Mutants of a minibinder against invasion protein IagB

Target, bacterial invasion protein IagB: MHYFFIIVIWLLSINTAWADCWLQAEKMFNIESELLYAIAQQESAMKPGAIGHNRDGSTDLGLMQINSFHMKRLKKMGISEKQLLQDPCISVIVGASILSDMMKIYGYSWEAVGAYNAGTSPKRSDIRKRYAKKIWENYRKLKGMSAEEKNKRLSIAANK

Starting minibinder: MRKFTKKEKKTYLIMFYLLEKKVADDIKILGKIDNGSERAKKIKKSIAFKLKLMTEFLKIVYLN

Folding the sequences together gives this model.
Amino acid sequence: MHYFFIIVIWLLSINTAWADCWLQAEKMFNIESELLYAIAQQESAMKPGAIGHNRDGSTDLGLMQINSFHMKRLKKMGISEKQLLQDPCISVIVGASILSDMMKIYGYSWEAVGAYNAGTSPKRSDIRKRYAKKIWENYRKLKGMSAEEKNKRLSIAANK
Amino acid sequence: MRKFTKKEKKTYLIMFYLLEKKVADDIKILGKIDNGSERAKKIKKSIAFKLKLMTEFLKIVYLN
Repeated sequence: MHYFFIIVIWLLSINTAWADCWLQAEKMFNIESELLYAIAQQESAMKPGAIGHNRDGSTDLGLMQINSFHMKRLKKMGISEKQLLQDPCISVIVGASILSDMMKIYGYSWEAVGAYNAGTSPKRSDIRKRYAKKIWENYRKLKGMSAEEKNKRLSIAANK
Repeated sequence: MRKFTKKEKKTYLIMFYLLEKKVADDIKILGKIDNGSERAKKIKKSIAFKLKLMTEFLKIVYLN
């Protein structure tokens, strides 16, 4: 009994910053870690160094595909393009912050998830719906997993 | 509380600034809605929670 209690305390104290990033983002923004993971799957296939190129000349950076239009604001907070590409934790936290902005507009909803990709223009409603469906499919699979499987996937995503 | 690396502390400082922006946005919304509304009550609770997290982040950055 005492060894079990010590092991549980030890496990709680081993929790590292990398393993915490999905859970930290969830705590900071009240957004399910499974939803953030589902977005990362769709945006980058879980590849921290991913770079996307858009027709308007902007780029999408890192695990969460943060659009380069955010960089003026992010640089004022001490966040560089290099960090978005090389630090998956920063990418997750910034991505969650952007999604929370959409959730201020649409609530905790699939519309907000669609807006993460397509913005808030009324003309882009169909694009938002198509994107949200892709995220929902990933999200459903994650929610159907055992707690052990979810923890394994979330831990791997936080590691290099 | 364990020791955090310089890189980890920088990440917590970034988290602090992101929450500061969200609190500022929440305060703007409060100024535009009825103070006694259920929406205002929910936003006030959210601000209090964010301020608690921001305090924890500053302890990590400066007191660890």

Nothing here has been measured at the bench; the structures and all effects on binding are computational predictions.

1. K7→V. In the starting design, which is the first reference, K7 lies on binder helix 1 and only grazes the target's loop residue D87. The mutation is computed to be strongly unfavorable, and the reference stands. Valine grazes D87 too, so direct contacts do not explain the result. Losing a positive charge near an acid may matter, as may placing a β-branched side chain in a helix.

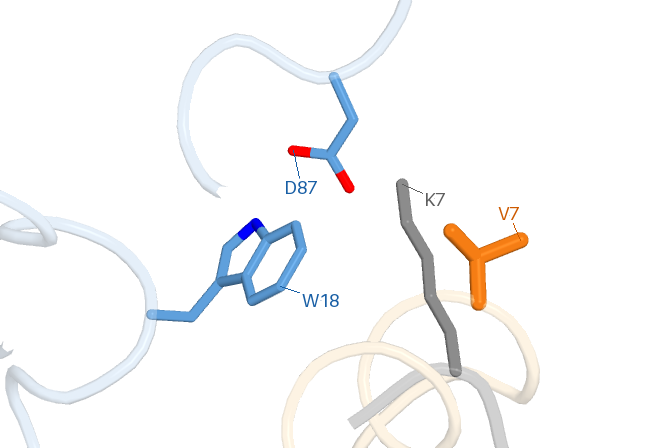
K7→V near target W18 and D87, with the old side chain in gray, the new one in orange and target residues in blue. The close-ups each come from a single predicted structure, whose polar contacts are dashed; the discussion ignores those that don't recur across predictions.

2. K7→N. The same binder lysine, at the fringe of target D87, becomes a short, neutral amide. Predicted affinity decreases, so K7 stays. N7 makes no lasting contact with the target, although binder T11 gains a hydrogen bond to D87. Both replacements remove the charge, which suggests that lysine contributes a longer-range attraction.

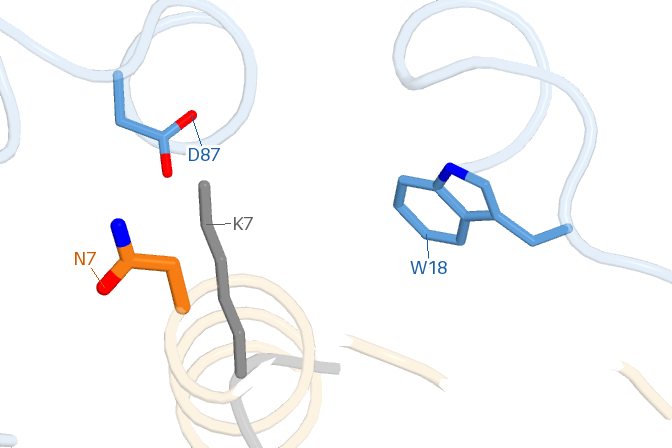
K7→N, shown with target W18 and D87.

3. D25→R. Binder D25, on helix 1, sits near another negative charge, target D101. Reversing its charge is predicted to impair binding severely, and the mutation is dropped. The mutant cannot be placed reliably on the target. One possibility is that arginine exchanges repulsion from D101 for repulsion from the nearby target K104, while also adding bulk.

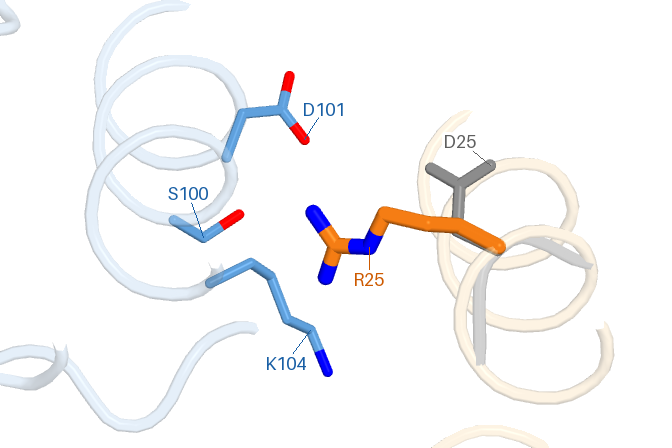
D25→R overlaid on the reference pose, with target S100, D101 and K104.

4. K22→R. On binder helix 1, K22 rests against target F29 and S97, hydrogen-bonds to S100 and the S97 backbone, and forms a salt bridge with D101. Arginine is computed to be unfavorable and is not kept. It retains the F29 contact, the backbone bond and the salt bridge, but bonds to the side chain of S97 in place of S100. Binder D25 also no longer lies close to target D101. These contacts look reasonable, so the cause is uncertain; the larger guanidinium group may fit less well.

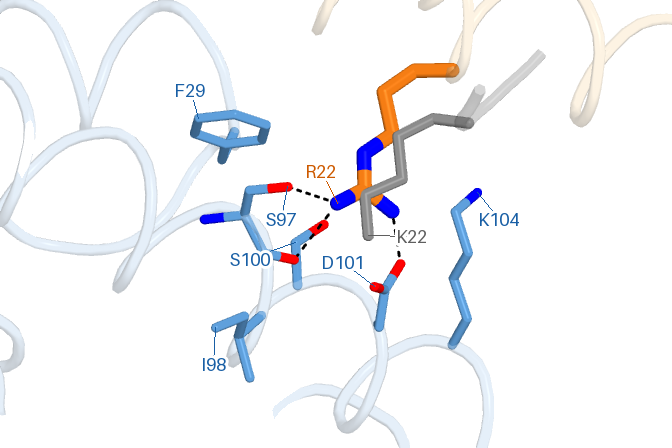
K22→R among target F29, S97, S100, D101 and K104.

5. R2→Y. R2 lies in a loop at the binder's N-terminus and brushes target A17. Predicted affinity decreases sharply, leaving the reference unchanged. No dependable binding arrangement emerges for the mutant, and so faint an original contact does little to explain so large an effect.

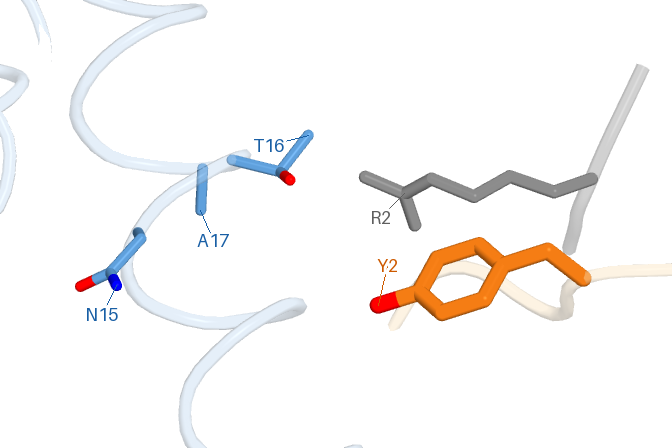
R2→Y beside target N15, T16 and A17.

6. M15→H. From binder helix 1, M15 nestles against target Q24, M28 and I93. Histidine is predicted to impair binding greatly, and methionine is retained. The mutant's placement is too uncertain to assign new contacts. A rigid, polar ring is probably a poor substitute for a flexible, nonpolar chain on this largely hydrophobic patch.

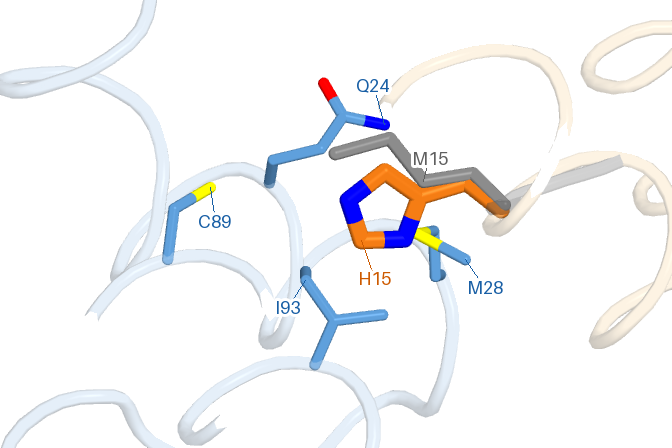
M15→H superimposed on the reference pose, with target Q24, M28, C89 and I93.

7. T11→F. The small T11 of binder helix 1 lies against target I90. The mutation is computed to be highly unfavorable and is set aside. There is no well-defined complex to inspect, but a phenyl ring may need more room than this site offers, even beside a hydrophobic partner.

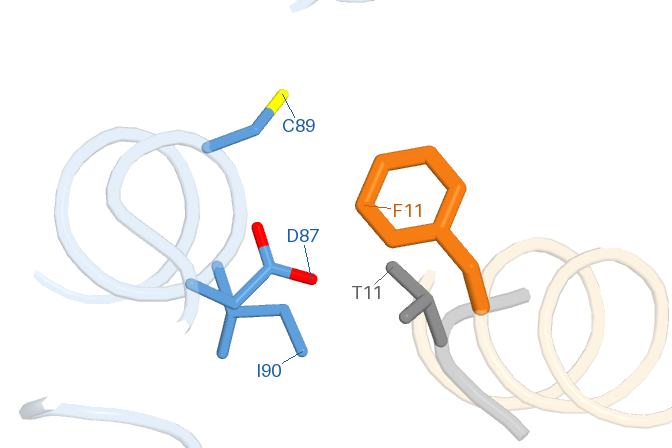
T11→F with target D87, C89 and I90.

8. K10→L. Binder K10, also on helix 1, makes glancing contact with target G78 and Q83. A large decrease in predicted affinity follows, so lysine stays. How the mutant would dock is unresolved. This peripheral position may prefer a water-compatible side chain, though the contacts offer little evidence.

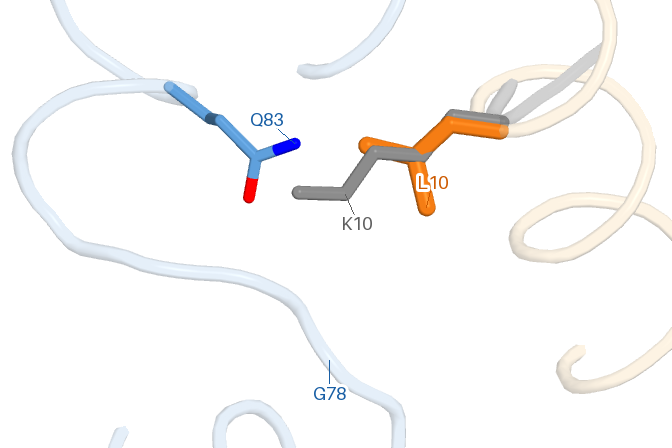
K10→L laid over the reference pose, near target G78 and Q83.

9. E56→V. E56 belongs to binder helix 2 and has no persistent partner on the target. Valine is predicted to impair binding severely and is not carried forward. The mutant has no trustworthy bound position, and no lost contact accounts for that. The cost may lie within the binder, since valine favors helices less than glutamate does and removes an acid from a lysine-rich protein.

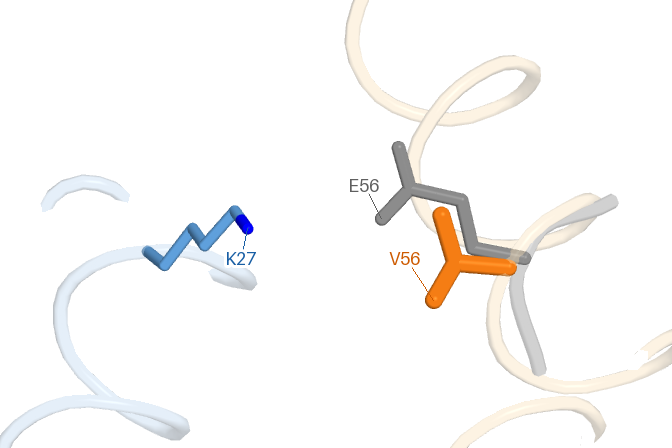
E56→V overlaid on the reference pose, with target K27.

10. L19→I. Binder L19, on helix 1, presses against target M28. Its isomer is computed to be strongly unfavorable, and the reference holds. The new contacts cannot be read with confidence. Size and hydrophobicity hardly change, so shape is the likely cause: branching nearer the backbone could disturb the helix or its fit against M28.

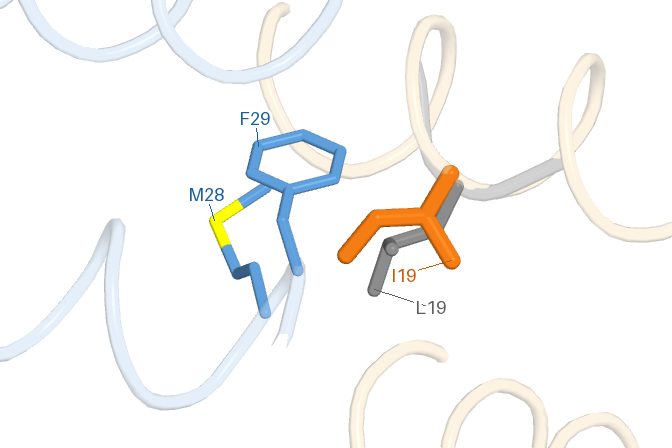
L19→I placed on the reference pose, beside target M28 and F29.

11. K21→R. K21 extends from binder helix 1 to lie against target M77. Predicted affinity increases, and this mutant becomes the reference. R21 keeps the M77 contact, leans on target R73, hydrogen-bonds to S97 and forms a salt bridge with D101. Arginine's longer reach and broad hydrogen-bonding head probably make these links possible, and they appear to outweigh the proximity of the positive R73.

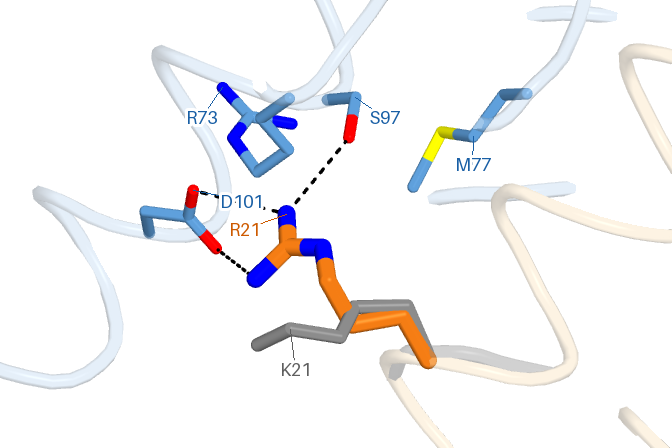
K21→R among target R73, M77, S97 and D101.

12. I14→M. In the new reference, I14 of binder helix 1 contacts target I79 and I90. Methionine is predicted to impair binding greatly, so I14 remains. The mutant settles into no reliable orientation. The two target isoleucines may be better matched by a compact, branched side chain than by a longer, more flexible one.

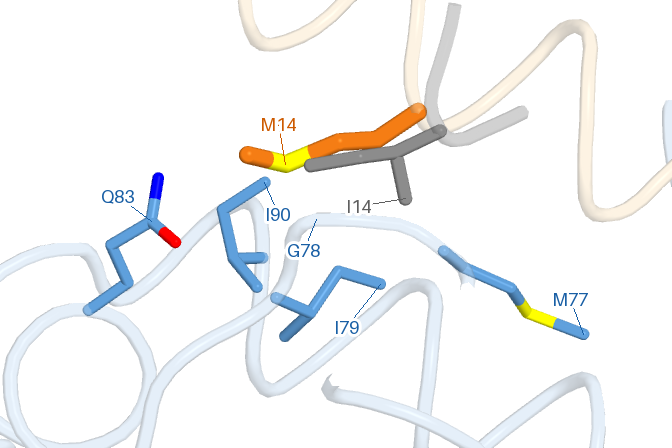
I14→M with target M77, G78, I79, Q83 and I90.

13. K22→Y. Binder K22 here touches target F29, hydrogen-bonds to S100 and the S97 backbone, and pairs with D101. With tyrosine, predicted affinity decreases steeply, and the mutation is discarded. Y22 lies against F29, S97 and D101 and hydrogen-bonds to D101 and the S97 backbone, but lacks the salt bridge and the S100 bond. Elsewhere, binder Y17 loses contact with target M77, binder R21 loses its bond to target S97, and binder D25 is no longer near target D101. The bulky ring seems to be accommodated at its neighbors' expense.

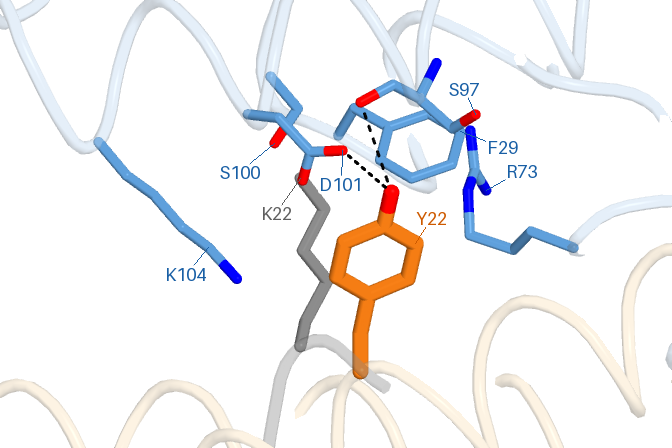
K22→Y surrounded by target F29, R73, S97, S100, D101 and K104.

14. L18→Y. L18, on binder helix 1, sits against target M77. The mutation is computed to be very unfavorable, and leucine is kept. No credible bound geometry is available for the mutant. Because this position lies amid the contacting face, a larger ring could crowd the target or bury its hydroxyl without a partner.

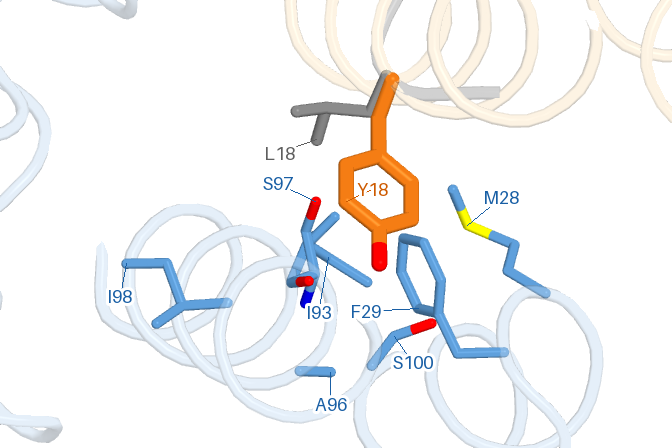
L18→Y superimposed on the reference pose, with target residues including M28, F29, I93 and S97.

15. Y17→K. The aromatic Y17 of binder helix 1 also contacts target M77. Lysine is predicted to improve binding, and the reference now carries Y17→K/K21→R. K17 still lies against M77, while binder L18 gains contact with target I93 and binder D25 loses a salt bridge to target K104. Lysine's aliphatic stem apparently suffices for M77, and removing the ring may let the helix seat more comfortably.

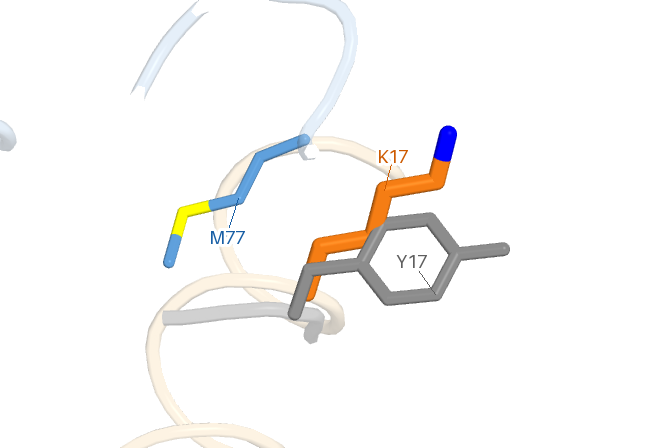
Y17→K next to target M77.

16. K22→R. With K17 and R21 in place, binder K22 contacts target F29 and S97, hydrogen-bonds to S100 and the S97 backbone, and forms a salt bridge with D101. Predicted affinity decreases in this background too, and the reference is unchanged. R22 keeps the S100 bond and the salt bridge, but rests on S100 and K104 in place of F29 and S97. As in mutant 4, the larger head group may fit poorly, and here it also brings a positively charged residue against target K104.

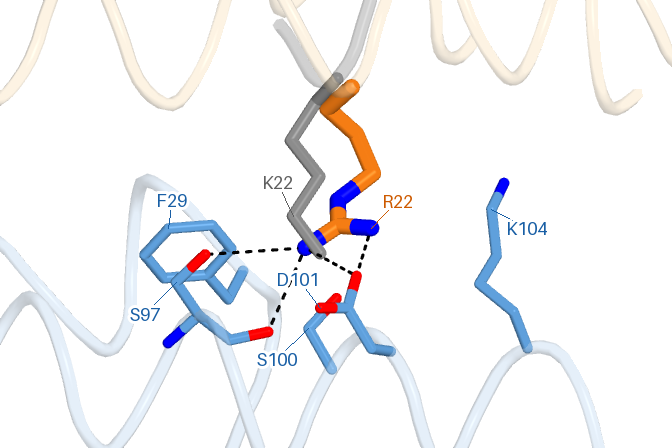
K22→R with target F29, S97, S100, D101 and K104.

17. K22→D. The same binder lysine, engaging target F29, S97, S100 and D101, becomes a short acid. This mutation is computed to be strongly favorable and joins the reference. D22 keeps the F29 contact and the S100 bond, and forms both a salt bridge and a backbone hydrogen bond with target K104. Binder L19, R21 and D25 gain packing against target F29, R73 and K104 respectively, while binder L18 loses target I93. Although D22 lies near the negative D101, that target residue still has binder R21 as a partner. Taken with the arginine and tyrosine mutants, this suggests that the site suits a small side chain able to pair with K104.

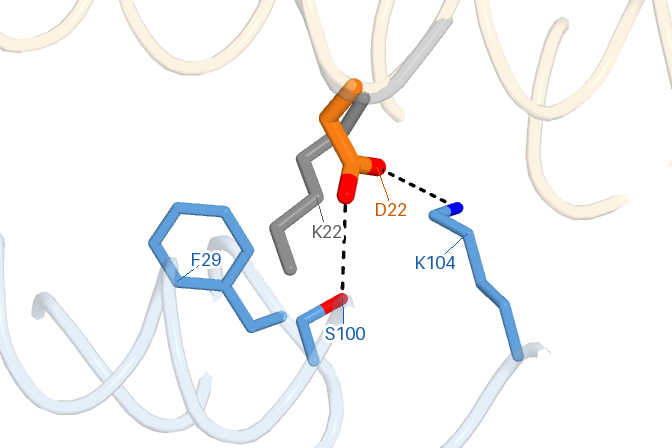
K22→D, with the previous binder overlaid on the new pose, beside target F29, S100 and K104.

The best design of the series is mutant 17, which carries Y17→K/K21→R/K22→D and is predicted to bind far better than the starting design.

Final sequence: MRKFTKKEKKTYLIMFKLLERDVADDIKILGKIDNGSERAKKIKKSIAFKLKLMTEFLKIVYLN

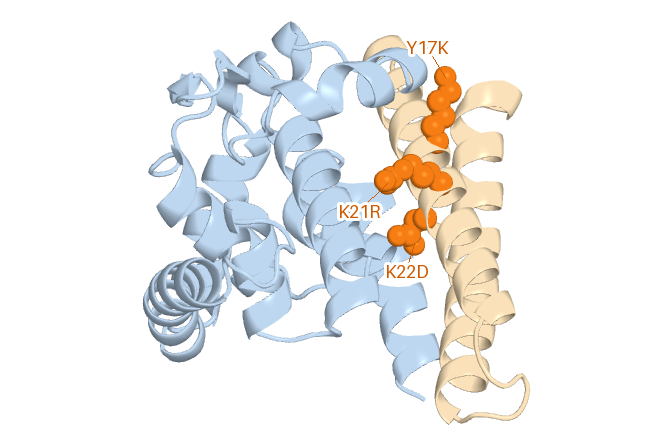
The whole final complex, with the target in pale blue, the binder in pale orange and the side chains of Y17→K/K21→R/K22→D as orange spheres.

Against IagB, the predictions favor a helix that lays closely fitted, mostly aliphatic side chains along the target's hydrophobic surface. Binder T11 and I14 meet target I90, with I14 also reaching I79; binder M15 meets target Q24, M28 and I93; binder L18 meets target M77; and binder L19 meets target M28 and F29. From helix 2, binder F49, L53 and F57 cover target Q24, K27 and M28, though no mutant tests them.

Farther along helix 1, the predictions favor charges matched to particular partners: arginine at binder position 21 to reach target D101, and a short acid at 22 to engage target S100 and K104. Binder D26 also pairs with that lysine. At binder position 17, lysine is preferred to tyrosine against target M77. These preferences emerge in sequence, so the advantage of D22 may depend on R21 and K17 being present.

In the binder, the predictions disfavor the rings tried at 11, 15, 18 and 22, arginine at 22 or 25, and even the conservative I14→M and L19→I. They also favor keeping the charged R2, K7, K10 and E56, where every replacement tried lowers predicted affinity despite little or no direct contact with the target.